The site considered here, on a putative PIN family toxin of a toxin-antitoxin system from Bacteria candidate phyla, poses a problem of mixed chemistry. Much of it is loop, with nonpolar side chains lying among charges and exposed backbone, so a binder must cover the greasy groups without stranding the polar ones. All structures and binding outcomes below are model predictions, and none has been measured.

Target sequence: MRVVFDTNILISAFLWQKRLKLIYQAIRQNQLTPCFTKETWDEFLRALAYPKFKKQILKIGIAPDEITRLITSRYYFIPLTPEISVIKDDPSDNNILSAALVTKSEFIISGDRHLLSLKKFVDIPILSPQQFLKRFKKSKTQK

Starting design, an 85-residue helical minibinder: MTEDQAEAVVAYFKYLRELAKEDKKEADKQAKKRVSKMSDEDLAYVVSFMKKAGLKDLAKYFKSKMSKKQLKKVEKLLKKSEKKQ

Here is the predicted structure of the unmutated complex.
Amino acid sequence: MRVVFDTNILISAFLWQKRLKLIYQAIRQNQLTPCFTKETWDEFLRALAYPKFKKQILKIGIAPDEITRLITSRYYFIPLTPEISVIKDDPSDNNILSAALVTKSEFIISGDRHLLSLKKFVDIPILSPQQFLKRFKKSKTQK
Amino acid sequence: MTEDQAEAVVAYFKYLRELAKEDKKEADKQAKKRVSKMSDEDLAYVVSFMKKAGLKDLAKYFKSKMSKKQLKKVEKLLKKSEKKQ
Repeated sequence: MRVVFDTNILISAFLWQKRLKLIYQAIRQNQLTPCFTKETWDEFLRALAYPKFKKQILKIGIAPDEITRLITSRYYFIPLTPEISVIKDDPSDNNILSAALVTKSEFIISGDRHLLSLKKFVDIPILSPQQFLKRFKKSKTQK
Repeated sequence: MTEDQAEAVVAYFKYLRELAKEDKKEADKQAKKRVSKMSDEDLAYVVSFMKKAGLKDLAKYFKSKMSKKQLKKVEKLLKKSEKKQ
């Protein structure tokens, strides 16, 4: 199952021991394939260096390159990030939509109100982490 | 260019054709911008990929967004690759 994650959701799935850890486990077990383009991957790498994530990484004792090695061993990567202008003045959100389009992702997972308010993009549902986990547990993912 | 990258361009240009039904000016702007960032070799590869996939109308749309200089070079490259078959 190919899925595009908002950067903060994916990082939080690795760093905090709550419901988002189920996303980490699903990626580790090859049940989910995180999808990236160059711009969304570069943003993920930059975000790992943010003080709030860096502090949590130090607290739990995980190496940042351990996170990136696991993701790159599982991910689907397309180097192109074609221009999308759906969300006004938000290149990060538009890059998420672009990544979902060009990787043929089945879902977009985000906590961002602007993305969630769209409900879908080119028939690709945009779900909160809670909404996604409910659908993932109920539906067969081997389609 | 890989097949996956060509499929990414196909998916994007299908999206732009749909966008053009509601906002032709924005769709044309984005299509021309994407094409201007691609090499002549990659442009030719995508055109050939679209034709082999039975997407002749999409290939026409894609070519219509190239500059006159790009299109001339791309058509030359396409003729060269057709002779190898």

The binder's first helix lies along the target. Its Asp4 hydrogen-bonds to and rests against target Tyr76, Gln5 meets target Pro79, Glu7 forms a salt bridge with target Lys104, and Ala8 sits on target Val102. Binder Tyr12 covers target Pro82 and hydrogen-bonds to the Glu83 backbone, while binder Tyr15 lies against target Ile84, Leu101 and Phe121. From the second helix, Gln30 and Lys33 contact target Glu83.

Every mutation is in the binder. Each mutant is made from, and compared with, the best design so far, called the incumbent.

## Mutant 1

The Glu7Gln, Ala11Val, Lys33Asp variant behaves in the prediction as a severely compromised binder, with no reliable pose. Gln7 lacks the charge that paired with target Lys104, Asp33 puts an acid beside target Glu83, and Val11 adds bulk near target Leu101. Either charge change could be responsible, and the starting design remains the incumbent.

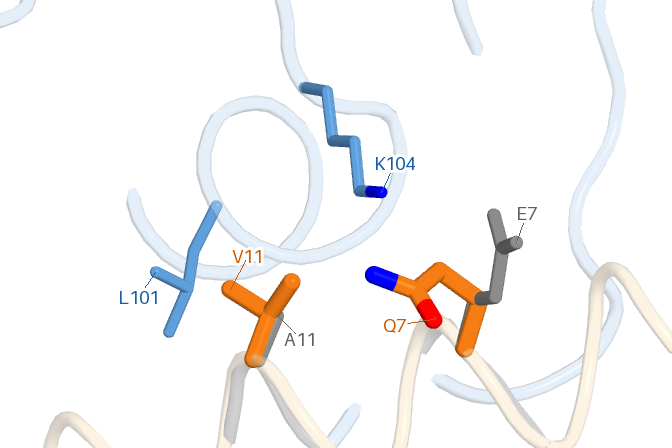
Ala11Val and Glu7Gln overlaid on the earlier pose near target Leu101 and Lys104, with old side chains gray, new ones orange and target residues blue. Dashes in these pictures mark polar contacts in a single prediction; a bond that most other predictions lack is treated as absent in the text.

## Mutant 2

Relative to the incumbent, Tyr12Arg, Glu26Ser and Arg34Leu make a far poorer predicted binder, which cannot be placed with confidence. Positions 26 and 34 only grazed the target, so suspicion falls on the loss of Tyr12, whose ring covered target Pro82.

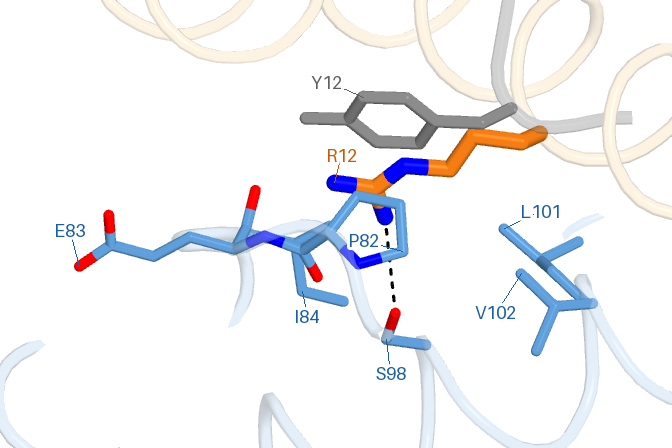
Tyr12Arg near target Pro82, Glu83 and Ile84.

## Mutant 3

For the Ala8Leu, Val9Gly, Gln30Val variant, predicted binding deteriorates sharply and the pose becomes uncertain. Leucine may not fit where alanine met target Val102, glycine tends to loosen a helix, and valine removes a polar group beside target Glu83.

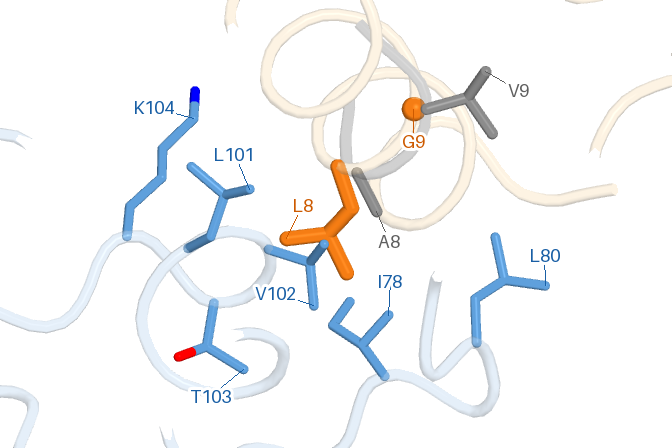
Ala8Leu and Val9Gly overlaid on the earlier pose near target Leu80 and Val102.

## Mutant 4

According to the prediction, the Asp4Val, Ala8Leu, Tyr15Glu variant binds far worse than the incumbent, with no settled position. Valine cannot replace the hydrogen bond to target Tyr76, and glutamate offers a charge to the nonpolar patch Tyr15 covered. Leu8 may again crowd target Val102.

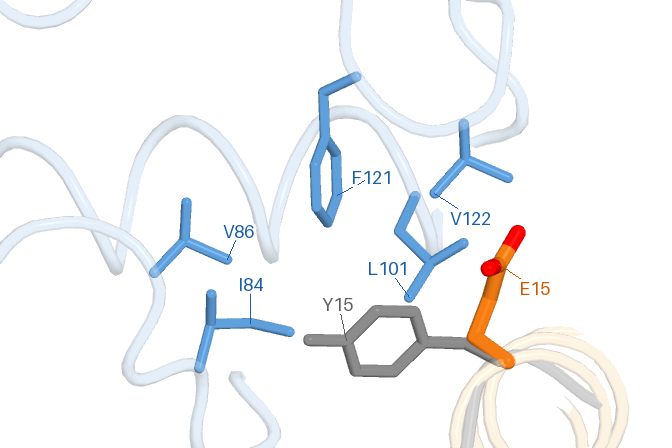
Tyr15Glu overlaid on the earlier pose near target Ile84, Leu101 and Phe121.

## Mutant 5

The Asp4Gly, Tyr15Met, Glu26Arg mutant looks like a large step backward in the model, which finds no dependable pose. Methionine is nonpolar but lacks the flat face that tyrosine presented to target Ile84, Leu101 and Phe121. Glycine also leaves nothing to meet target Tyr76, and Arg26 reverses a peripheral charge.

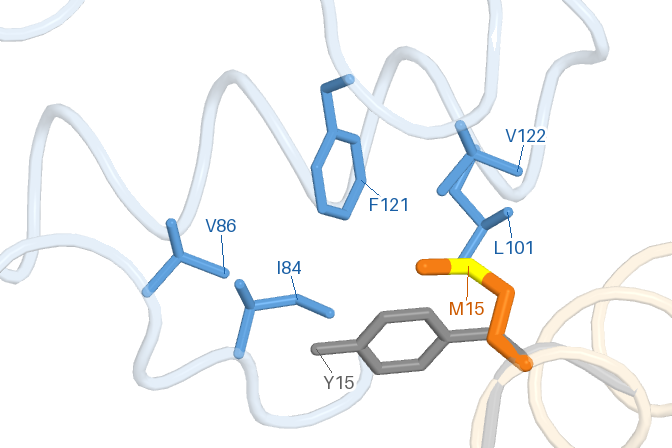
Tyr15Met overlaid on the earlier pose near target Ile84, Leu101 and Phe121.

## Mutant 6

Predicted engagement of the target by the Asp4Asn, Ala8Val, Lys37Tyr variant wanes greatly, leaving no credible pose. Lys37 had no lasting contact, which points toward the other mutations: asparagine removes the charge facing target Tyr76, and branched valine needs more room against target Val102.

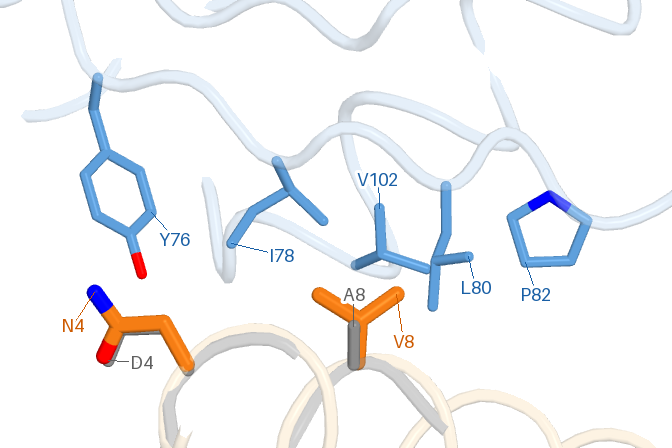
Ala8Val and Asp4Asn overlaid on the earlier pose near target Tyr76 and Val102.

## Mutant 7

The Ala8Met, Ala11Tyr, Tyr15Phe variant behaves as a much weaker predicted binder, and its placement is unresolved. Enlarging both alanines may hold the helix away from target Val102 and Leu101. Phenylalanine removes only a hydroxyl, but its own effect cannot be read in this company.

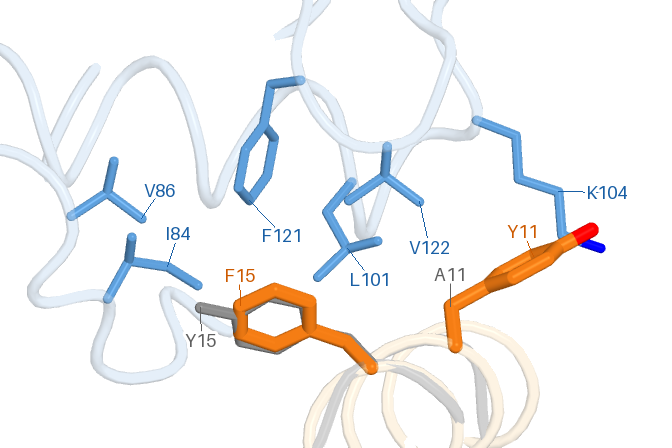
Tyr15Phe and Ala11Tyr overlaid on the earlier pose near target Ile84, Leu101 and Phe121.

## Mutant 8

Relative to the incumbent, Thr2Asn, Arg34Tyr and Val46Asn make a better predicted binder. Arg34 only brushed target Leu80, Thr81 and Pro82, whereas Tyr34 rests on Pro82. Aromatic rings pair well with proline, making this a plausible source of the gain, although it is not isolated. Positions 2 and 46 have no persistent target contact before or after. All three mutations pass into the new incumbent.

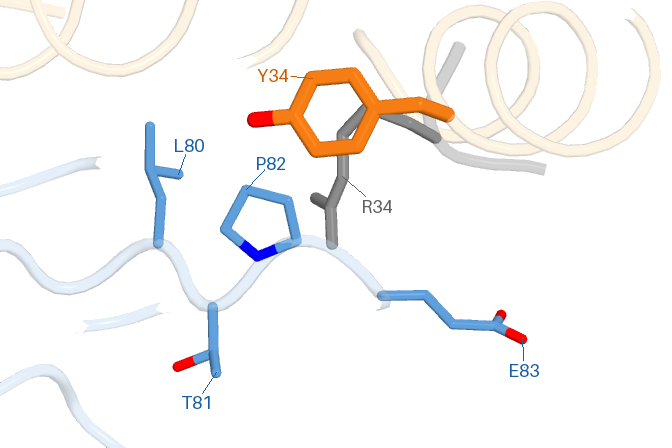
Arg34Tyr near target Leu80, Thr81, Pro82 and Glu83.

## Mutant 9

For the Asp4Glu, Glu7Gln, Tyr12Ser variant, modelled binding deteriorates greatly, with no trustworthy pose. Serine is too small to stand in for tyrosine on target Pro82, and Gln7 gives up the salt bridge to target Lys104. Glu4 keeps its charge but may overreach target Tyr76.

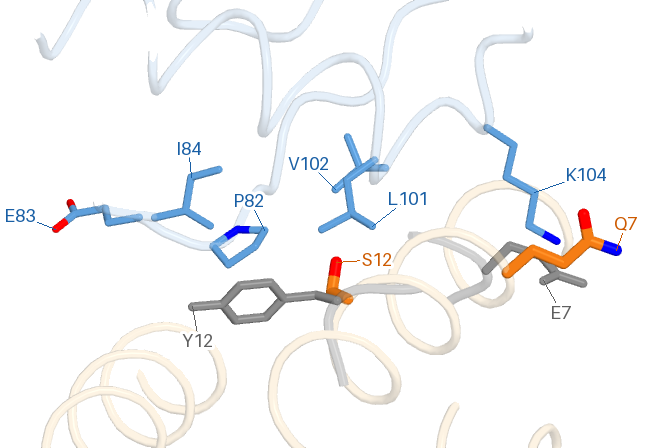
Tyr12Ser and Glu7Gln near target Pro82, Glu83 and Lys104.

## Mutant 10

According to the prediction, the Gln5Asp, Glu22Lys, Asn46Ala variant binds far worse than the incumbent. The shorter Asp5 only skims target Ile78 and Pro79, where glutamine lay against the proline. Positions 22 and 46 still have no stable target contact, while binder Ala8 gains contact with target Ile78 and Tyr34 with target Leu80. These shifts do not readily explain so large a loss.

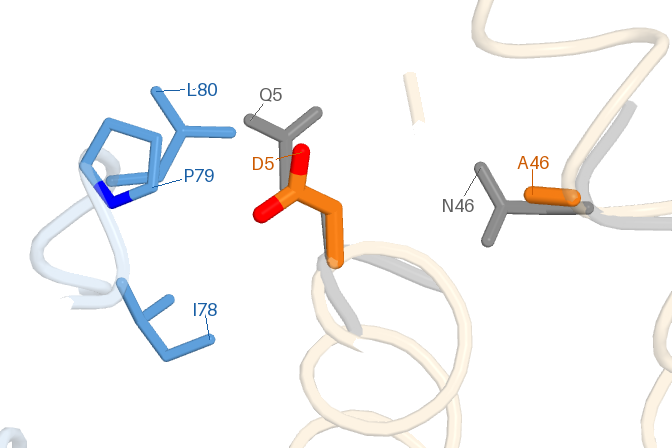
Gln5Asp and Asn46Ala, with target Ile78, Pro79 and Leu80.

## Mutant 11

The Glu26Leu, Lys56Asp, Lys63Met mutant looks like an improvement in the model. None of the new side chains holds a steady target contact, and position 26 loses its marginal one with target Ser85, to which binder Gln30 now hydrogen-bonds. The benefit may be indirect, through that bond or the binder's fold, but the contacts do not establish a cause. This mutant becomes the incumbent, keeping all three mutations.

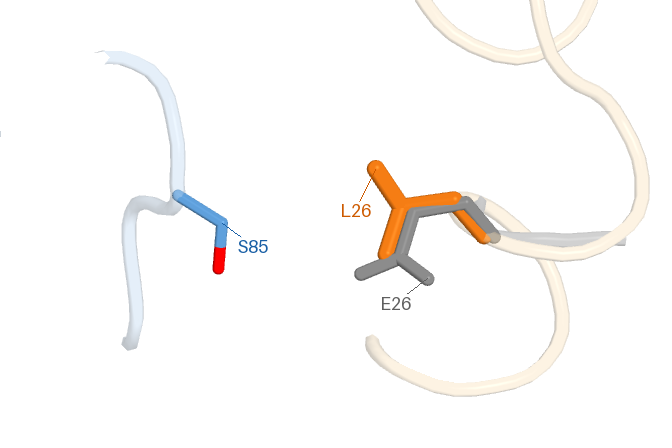
Glu26Leu near target Ser85.

## Mutant 12

Predicted engagement by the Asp4Glu, Gln5Ile, Tyr15Met variant falls steeply, and no firm pose emerges. In the incumbent, Gln5 reaches target Pro79 and Leu80, and the Tyr15 patch extends to target Val122. Isoleucine and methionine may be the wrong shapes for these surfaces, while Glu4 again lengthens the partner of target Tyr76.

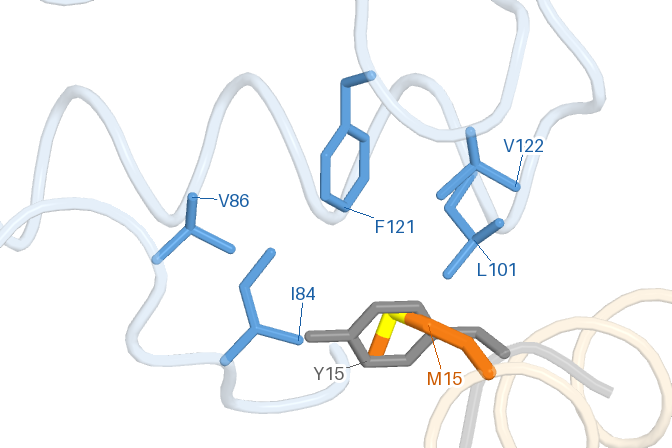
Tyr15Met near target Ile84, Leu101, Phe121 and Val122.

## Mutant 13

The Ala8Gly, Gln30Asn, Tyr34Asn variant behaves in the model as a badly compromised binder. Gly8 only grazes target Leu80 and Val102, and Asn34 loses the close fit on target Pro82. Asn30 lies against target Glu83 instead of bonding to Ser85, and binder Glu7 no longer presses against target Lys104. The smaller side chains appear to loosen both helices' hold.

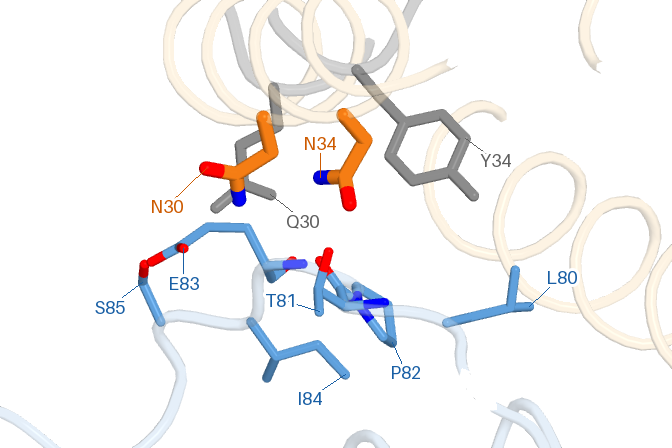
Gln30Asn and Tyr34Asn near target Pro82, Glu83 and Ser85.

## Mutant 14

Relative to the incumbent, Ala11Val, Tyr12Glu and Gln30Glu make a much poorer predicted binder with an undetermined pose. The glutamates replace the ring on target Pro82 and the amide bonded to target Ser85, and both may be repelled by target Glu83. Ala11 already fits against target Leu101, perhaps leaving no room for valine.

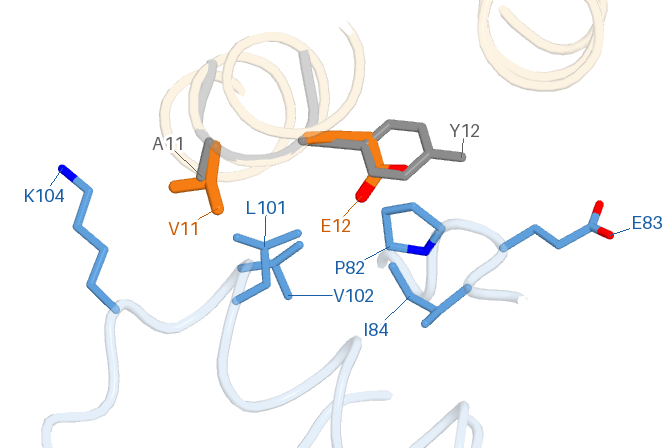
Tyr12Glu and Ala11Val overlaid on the earlier pose near target Pro82, Glu83 and Leu101.

## Mutant 15

For the Asp4Trp, Tyr12Ile, Gln30Asp variant, predicted binding worsens greatly and the placement is unreliable. Tryptophan substitutes bulk for the carboxylate at target Tyr76, and isoleucine's side chain cannot bond to the target Glu83 backbone. Asp30 may be too short to reach target Ser85.

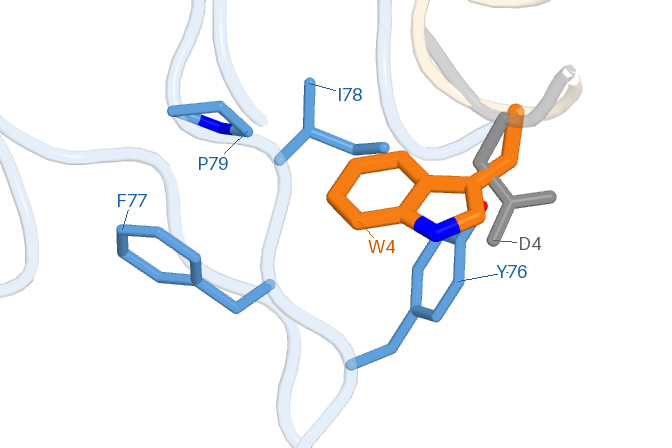
Asp4Trp overlaid on the earlier pose near target Tyr76, Ile78 and Pro79.

## Mutant 16

According to the prediction, the Asp4Phe, Tyr12Arg, Tyr34Gln variant binds far worse than the incumbent, without a convincing pose. Both tyrosines on target Pro82 are gone, and phenylalanine cannot hydrogen-bond to target Tyr76. Any attraction of Arg12 to target Glu83 seems insufficient to compensate.

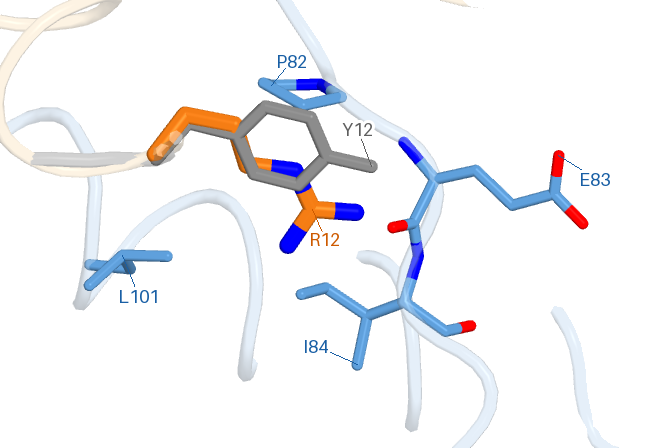
Tyr12Arg overlaid on the earlier pose near target Pro82, Glu83 and Ile84.

## Mutant 17

The Gln5Met, Ala8Leu, Gln30Pro mutant looks like a major setback in the model, which cannot position it securely. Proline forfeits the bond to target Ser85 and probably distorts the second helix. Leu8 may crowd target Val102, obscuring whether methionine suits target Pro79 and Leu80.

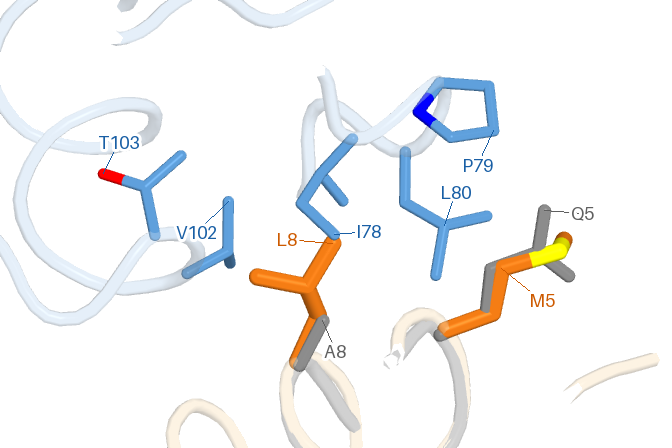
Ala8Leu and Gln5Met overlaid on the earlier pose near target Pro79, Leu80 and Val102.

## Mutant 18

Modelled engagement by the Asp4Asn, Tyr15Ile, Lys33Arg variant wanes severely, and no clear pose remains. Arginine could in principle preserve the salt bridge that the incumbent's Lys33 makes with target Glu83. Likelier causes are the lost charge at target Tyr76 and isoleucine's shorter reach across the patch around target Phe121.

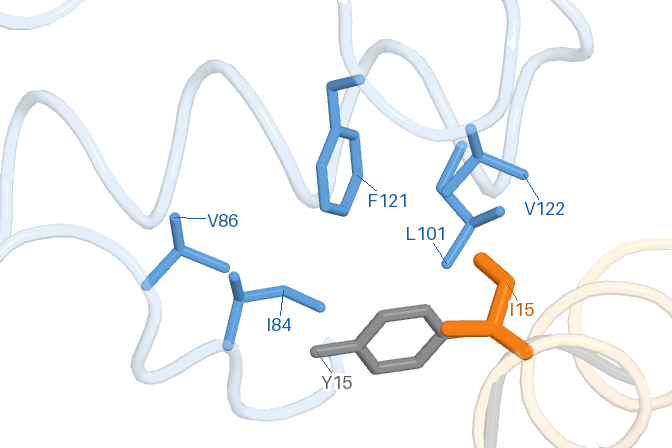
Tyr15Ile overlaid on the earlier pose near target Ile84, Leu101 and Phe121.

## Mutant 19

The Ala11Leu, Tyr15Trp, Gln30Val variant behaves as a far weaker predicted binder, lacking a well-defined pose. Leucine and tryptophan both add bulk around target Leu101 and may overfill the space, while valine cannot hydrogen-bond to target Ser85.

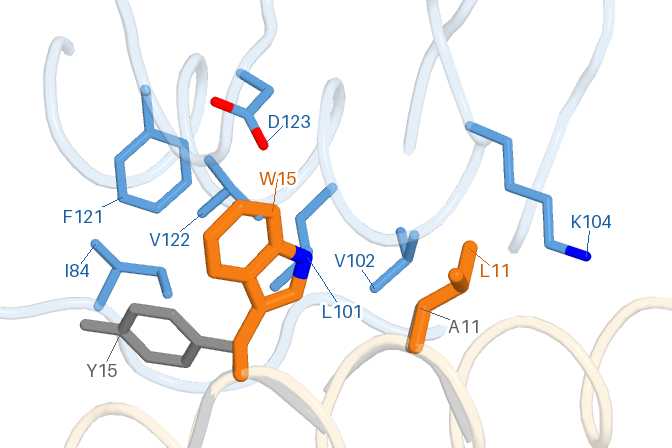
Tyr15Trp and Ala11Leu overlaid on the earlier pose near target Leu101, Phe121 and Val122.

## The resulting design

The best design is mutant 11, which carries Thr2Asn, Glu26Leu, Arg34Tyr, Val46Asn, Lys56Asp and Lys63Met. It is predicted to bind better than the starting design, and its interface is modelled with confidence.

Final sequence: MNEDQAEAVVAYFKYLRELAKEDKKLADKQAKKYVSKMSDEDLAYNVSFMKKAGLDDLAKYFMSKMSKKQLKKVEKLLKKSEKKQ

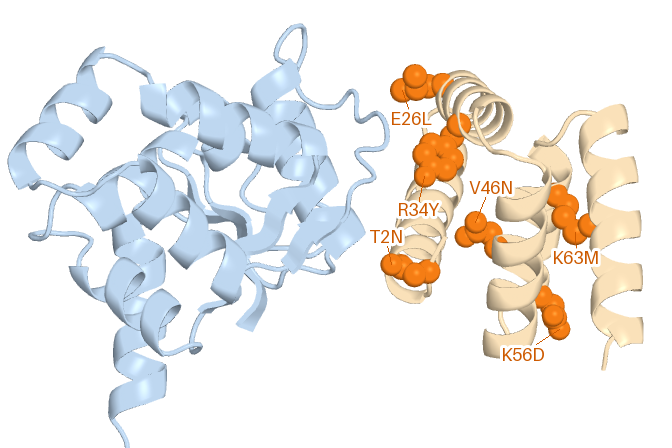
The final complex, with the target pale blue, the binder pale orange and side chains that differ from the start as orange spheres.

Because mutations always come in threes, the preference at any single position is an inference. The predictions favor keeping the first helix's contact face intact. Binder Tyr12 supplies a ring for target Pro82 and a hydrogen bond to the Glu83 backbone, and Tyr15 spans target Ile84, Leu101, Phe121 and Val122. Alanine at binder positions 8 and 11 lets the helix lie close to target Val102 and Leu101. Nearer the start of the helix, the favored residues are Asp4 for target Tyr76, Gln5 for target Pro79 and Leu80, and an acidic Glu7 for target Lys104.

On the second helix, the predictions favor a further aromatic ring on target Pro82 from Tyr34, a long neutral amide at position 30 for target Ser85, and Lys33 opposite target Glu83. They disfavor enlarging either alanine, removing the methyl group of Ala8, replacing Tyr12 or Tyr15 even with other hydrophobic residues, altering Asp4, and adding acids near target Glu83. Both predicted gains come from mutants that leave the established contact residues in place and change only the rim of the interface and positions beyond it.